Engineer: The target is a nuclear transport factor 2 family protein from Micromonospora.

Target sequence: MTTENKSIVGRALAGLVDTGDVDTLASFLSEDFTHHRADSSTSTKAQWLAAVRAALGPTAGMRVDILHLLADGDHVVVHSRRRLPDAGPEIVVVDVLRIADGFIAEVWEIIEPAGQAAANGAWWAAAA

Starting minibinder: MSFDERAEELYDEARRELEEAKARGDDDDGSDDARFVRLAFRVASRSGKIDLFFAIIAIWAARR

Modelled complex:
């Protein structure tokens, strides 16, 4: 189960990263797929896929390095570093994915800008 | 303020910065897409709103 779930997520990511094929990505998502952002806002499957499709051109050449791919039960965690070319922006991303019936049913995504990590970490220190 | 309204505000800020950079004659050898993406990242990051980064890009893609 956990090996299968990691394979599902790995193939979904590879399809998007390597080919930009949003239709293949869509085939990995359940019909009731929900994408959650760190501010608790959400997107439906259709809304999220439209946003992904719109971003492909402007983010062309983005490199994704998977640092950790972990699974426990129905959940997969992807820890990645993503960089745009030509001295472009770098982000660290954590995606928590819930798999149901062989499909990705939910994703919770946390994005951290790499250049802002020290300032964002000061959340604990600023209170001192 | 809604997610969409916040994304629109940051989009407008990044778009204005792109226009200002072009008016100054700053030579950035990137395409307008690449330049906008860098500005959207900067604007979203300094505002503590990185979760809007891709939303800003989607607005740009629809309007460019």

All structures and binding effects here are predicted, not measured.

What do Phe3Met and Arg6Lys do in the binder's first helix?

Analyst: They are predicted to weaken binding. Neither the start nor this variant has a reliable placement on the target, so contacts cannot explain why.

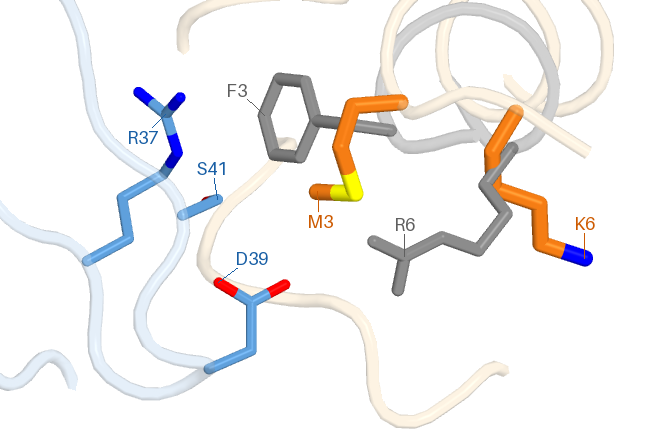
Phe3Met and Arg6Lys, with old side chains gray, new ones orange, and target Arg37, Asp39 and Ser41 blue. Only one of the repeated predictions is pictured each time, with dashes for its possible hydrogen bonds; the discussion ignores those that don't recur across predictions.

Engineer: What about Arg38Tyr, in the second helix?

Analyst: Computed binding goes down. A positive charge gives way to an aromatic ring, and the placement remains uncertain.

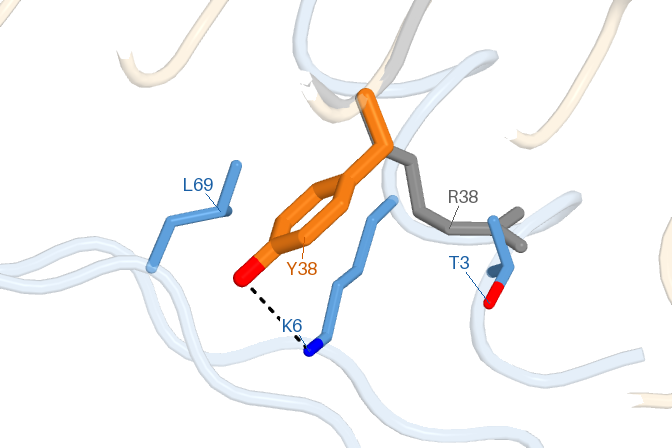
Arg38Tyr in an overlay, with target Thr3, Lys6 and Leu69.

Engineer: And Arg38Tyr with Asp51Gly and Phe54His in the third helix?

Analyst: That combination is predicted to be deleterious, again without dependable contacts to interpret.

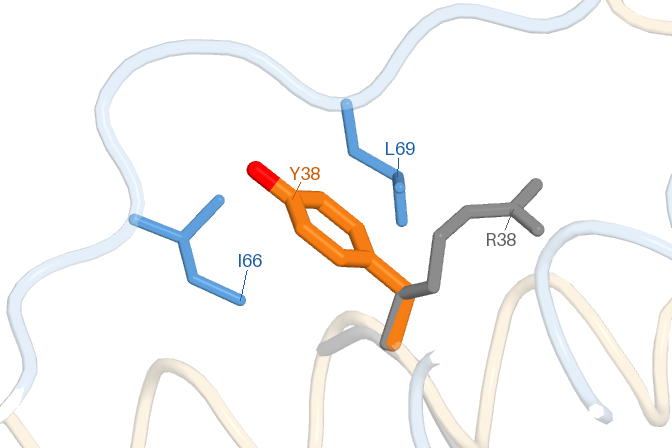
Arg38Tyr in an overlay, with target Ile66 and Leu69.

Engineer: How does Ala58Ile fare in the third helix?

Analyst: It is predicted to impair binding. The larger, branched side chain leaves the binder's position unresolved.

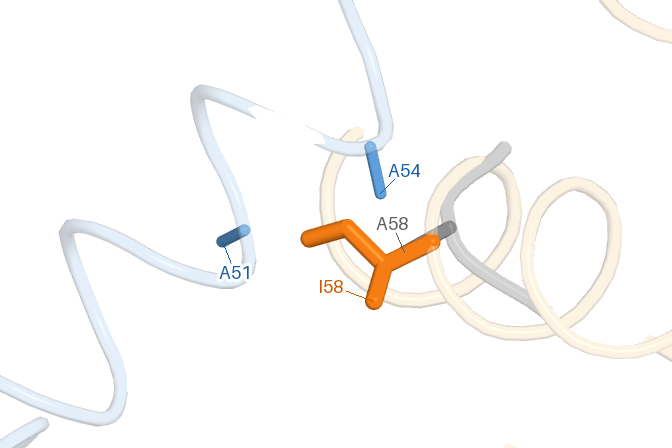
Ala58Ile, with target Ala51 and Ala54.

Engineer: What about Ala58Asp, with Asp33Ala in the second helix?

Analyst: Computed binding falls. Moving a negative charge between helices yields no trustworthy interface, and the start remains the working design.

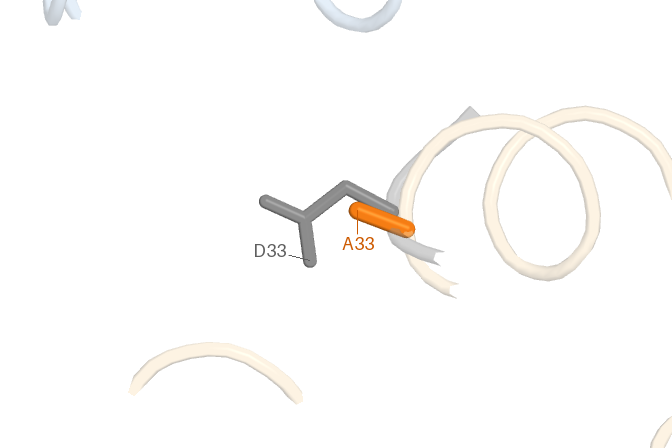
Asp33Ala in an overlay, with no target residue near enough to draw.

Engineer: What follows from Ala34Glu and Phe41Tyr in the second helix, with Ala55Asp in the third?

Analyst: They are predicted to strengthen binding greatly, and this becomes the working design. The binder now has a well-defined placement. Its Tyr41 lies against target Pro89, Ile91 and Pro113 and hydrogen-bonds to the target backbone at Glu90, Ala114 and Gly115. Tyrosine's hydroxyl allows bonding that a phenylalanine side chain cannot offer.

Binder Asp55 forms a salt bridge with target Arg37, while binder Glu34 sits near the like-charged target Asp86. The tyrosine and the salt bridge plausibly drive the gain, but this round isolates neither.

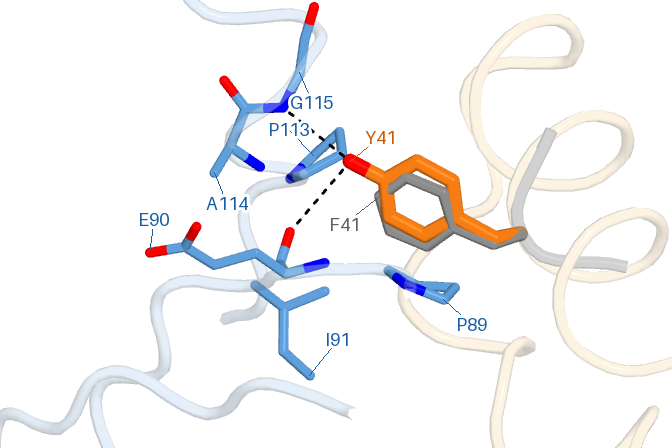
Phe41Tyr, with target Pro89, Glu90, Ile91, Pro113, Ala114 and Gly115.

Engineer: What do Phe3Tyr and Asp51His do from there?

Analyst: The modelled interface improves, and both carry forward. Binder Asp51 touches target Arg37 but lies near the negative target Asp39. Histidine keeps the first contact and hydrogen-bonds to that aspartate, probably replacing repulsion with attraction. Binder position 3 has no consistent contact before or after, though it may still contribute.

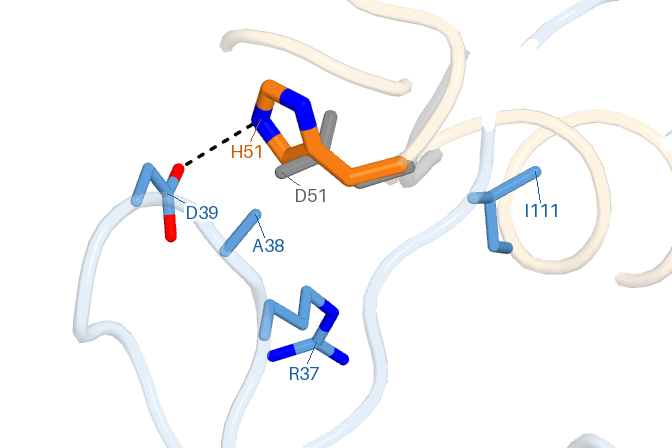
Asp51His, with target Arg37, Ala38, Asp39 and Ile111.

Engineer: How about Arg38Phe, Tyr41Phe and Phe54Leu?

Analyst: Computed binding drops sharply, and the placement becomes uncertain. In the working design, binder Arg38 touches target Pro89, and binder Phe54 nestles against target Met62, Ile91 and Ile111. Shrinking that hydrophobic side chain could loosen the fit, while binder position 41 loses its hydroxyl. Their separate costs are unknown.

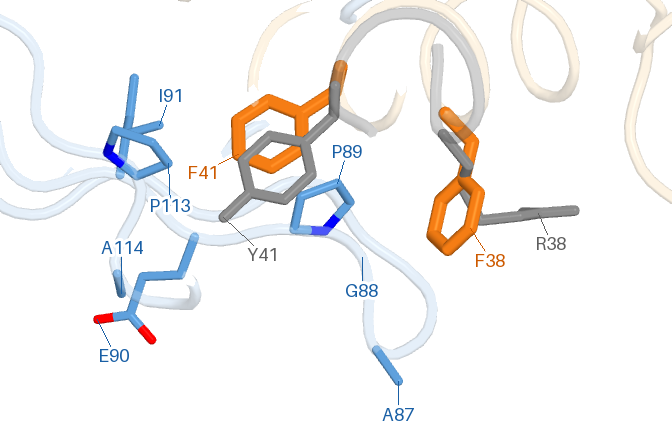
Tyr41Phe and Arg38Phe, with target Pro89, Glu90, Ile91 and Pro113.

Engineer: And Glu9Ala, Asp33Lys and Ile50Phe, one in each helix?

Analyst: Together they are predicted to impair binding. Binder position 9 makes no lasting contact either way. Binder Lys33 still touches target Pro58 and gains a salt bridge to target Asp86. Binder Phe50 adds target Ile91 and Glu112 to isoleucine's contacts with Ile111 and Pro113.

Elsewhere, binder Glu34 reaches target Asp86 and binder Phe53 reaches target Leu84, but binder Arg38 and Ser45 lose target Pro89 and Gln116, respectively. These mixed changes do not clearly explain the decline.

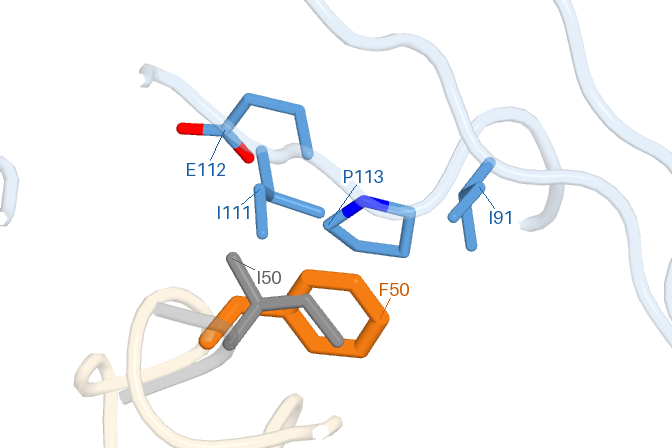
Ile50Phe, with target Ile91, Ile111, Glu112 and Pro113.

Engineer: What happens with His51Arg and Ile57Tyr in the third helix?

Analyst: The modelled interface deteriorates severely, leaving no reliable arrangement. Arginine may not reproduce the hydrogen bond from binder His51 to target Asp39. Tyrosine may also be too bulky where binder Ile57 meets target Ala55, Pro58 and Thr59.

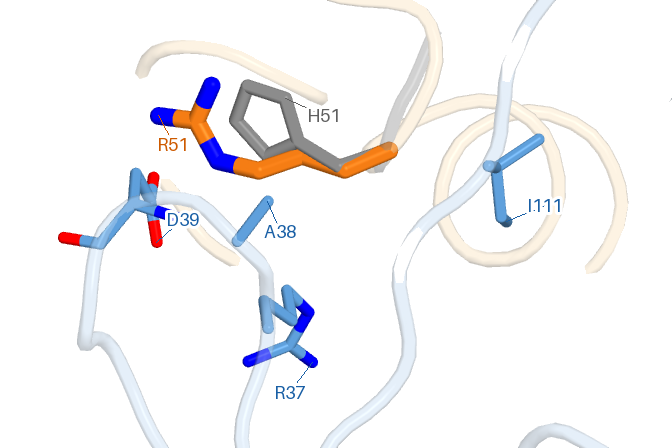
His51Arg in an overlay, with target Arg37, Ala38, Asp39 and Ile111.

Engineer: What about Asp33Glu, with Ala61Lys near the end of the third helix?

Analyst: The pair is predicted to be strongly deleterious, and the binder's position is no longer clear. Both original residues touch target Pro58, and binder Ala61 also meets target Ala54. A long, charged lysine may fit poorly against that nonpolar patch, although the glutamate could share the blame.

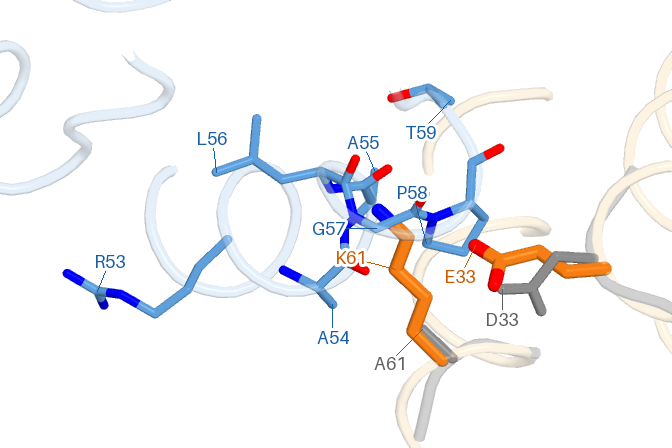
Ala61Lys and Asp33Glu in an overlay, with target Ala54, Gly57 and Pro58.

Engineer: And Tyr41His with Asp55Pro?

Analyst: They are predicted to weaken binding greatly, with no dependable placement. Histidine is shorter than tyrosine and may miss the target backbone. Proline removes the salt bridge to target Arg37 and tends to disrupt helices. Either could account for the loss.

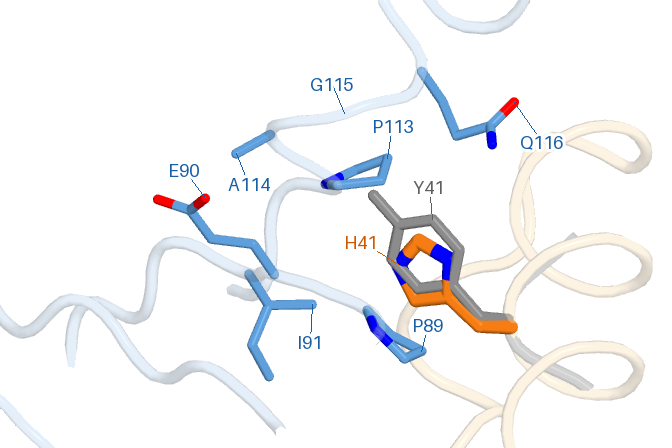
Tyr41His in an overlay, with target Pro89, Glu90, Ile91, Pro113 and Gly115.

Engineer: How do Arg6Gln, Ser45Glu and Ile57Val fare, again one per helix?

Analyst: They are predicted to be beneficial, and all enter the working design. Yet binder position 6 gives up a salt bridge to target Asp39, and binder Glu45 keeps target Pro113 but loses Gln116. The smaller binder Val57 keeps target Ala55 and Pro58 but loses Thr59.

Binder Tyr41 also loses its bond to target Gly115, while binder Tyr3 now rests against target Arg37 and Ser41. The binder may be settling differently, but the contacts offer no clear cause for the gain.

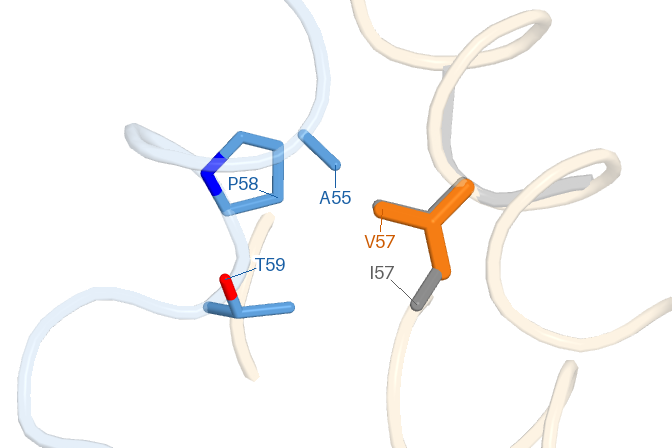
Ile57Val, with target Ala55, Pro58 and Thr59.

Engineer: What do Val37Asp and Tyr41Glu do in the second helix?

Analyst: Computed binding goes down steeply, and the arrangement becomes unreliable. Binder Val37 ordinarily lies against target Pro58 and Leu84, and binder Tyr41 covers target Pro89, Ile91 and Pro113. Carboxylates are costly to remove from water, so they probably suit these nonpolar surfaces poorly.

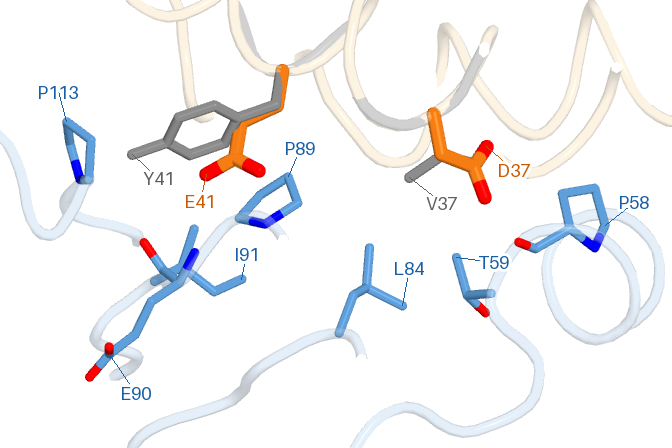
Tyr41Glu and Val37Asp in an overlay, with target Pro58, Leu84, Pro89, Ile91 and Pro113.

Engineer: What about Arg38Ile, Phe54Trp and Ala58Trp?

Analyst: This round is predicted to impair binding severely, leaving the placement unresolved. In the working design, binder Arg38 only grazes target Pro89, binder Phe54 occupies its hydrophobic patch, and binder Ala58 meets target Ala51. The tryptophans may overcrowd this face, though neither is isolated here.

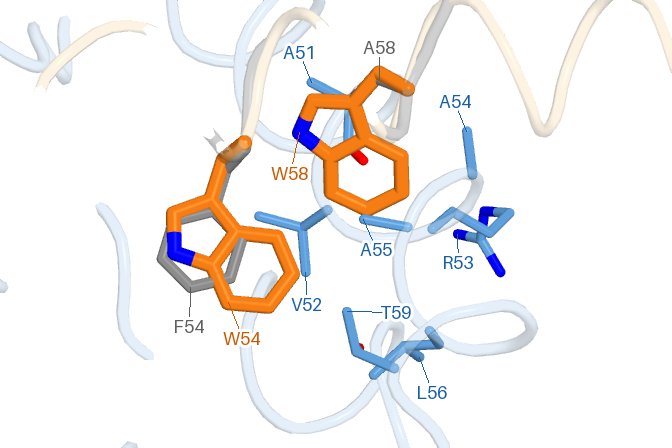
Phe54Trp and Ala58Trp in an overlay, with target Ala51, Ala54, Ala55 and Thr59.

Engineer: And Asp29Gly in a loop, with Asp33Arg and His51Asp?

Analyst: The modelled interface deteriorates greatly, with no credible placement. Binder Asp29 has no persistent contact to lose, whereas binder Asp33 touches target Pro58. Aspartate at binder position 51 may restore repulsion with target Asp39. However, an earlier design is well placed with that aspartate, so it may not be the whole explanation.

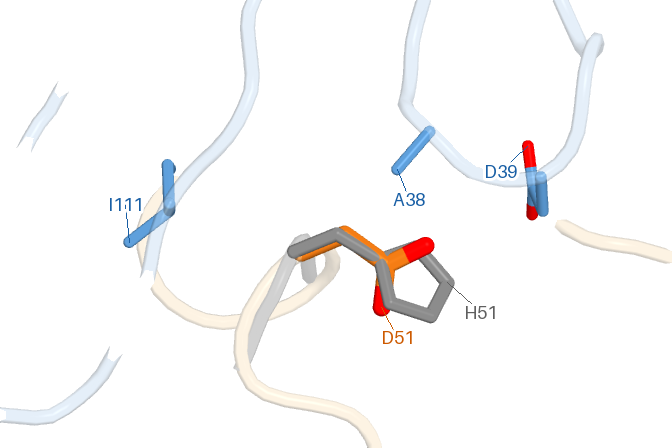
His51Asp in an overlay, with target Ala38, Asp39 and Ile111.

Engineer: What does Ile50Met do?

Analyst: It is predicted to improve binding and is kept. Methionine retains target Ile111 and Pro113 while exchanging Ile91 for Glu112. Binder Arg38 gains a salt bridge to target Asp86, which binder Glu34 now touches, and binder Phe53 meets target Leu84.

This substitution alone earns the credit, perhaps because a flexible, unbranched chain lets the helices settle. The variant containing Ile50Phe gains several of the same contacts yet fares worse, so those are not sufficient.

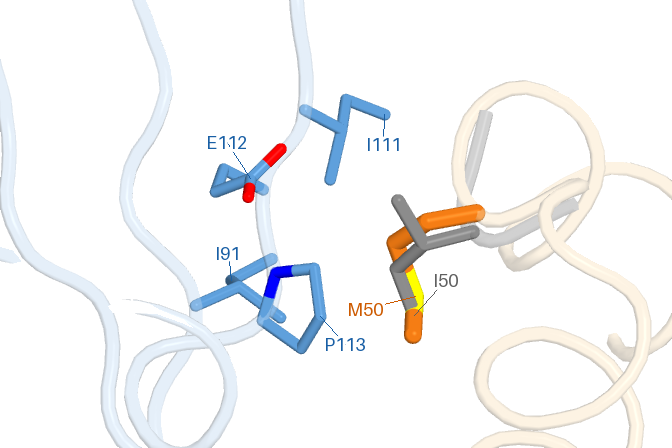
Ile50Met, with target Ile91, Ile111, Glu112 and Pro113.

Engineer: Which design is best overall?

Analyst: This working design, with predicted binding far above the start. It carries Phe3Tyr, Arg6Gln, Ala34Glu, Phe41Tyr, Ser45Glu, Ile50Met, Asp51His, Ala55Asp and Ile57Val.

Final sequence: MSYDEQAEELYDEARRELEEAKARGDDDDGSDDERFVRLAYRVAERSGKMHLFFDIVAIWAARR

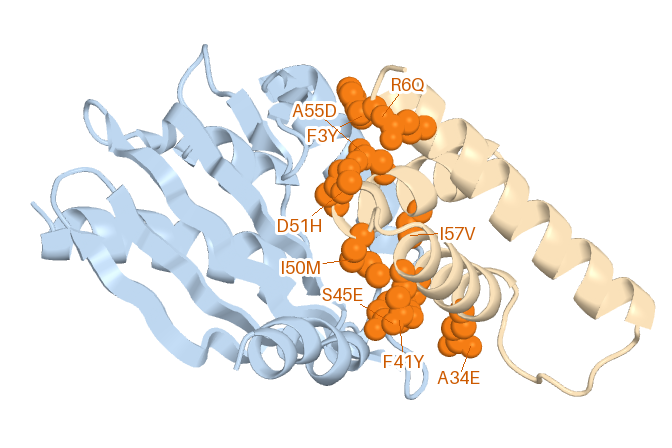
The final complex, with the target pale blue, the binder pale orange, and side chains that differ from the start as orange spheres.

Engineer: What does this target want from a binder?

Analyst: The predictions favor a largely hydrophobic face on the second and third helices. Binder Tyr41 covers target Leu84, Pro89, Ile91 and Pro113 while bonding to the Glu90 backbone. Binder Met50 and Phe54 supply flexible and aromatic packing around target Ile111, and binder Val37 and Phe53 meet target Leu84. Small binder residues Val57, Ala58 and Ala61 fit along the target stretch from Ala51 to Pro58, with binder Trp60 also against that proline.

Around this face, they favor matched polar partners: binder Asp55 with target Arg37, binder His51 with target Asp39, and binder Arg38 with target Asp86. In the final model, binder Tyr3 and Glu45 also hydrogen-bond to target Ser43 and Gln116, respectively.

They argue against replacing binder Tyr41 or Phe54, adding charge at binder positions 37 or 61, placing large rings at 57 or 58, or putting proline at 55. Those warnings come from combined substitutions, so each remains an inference.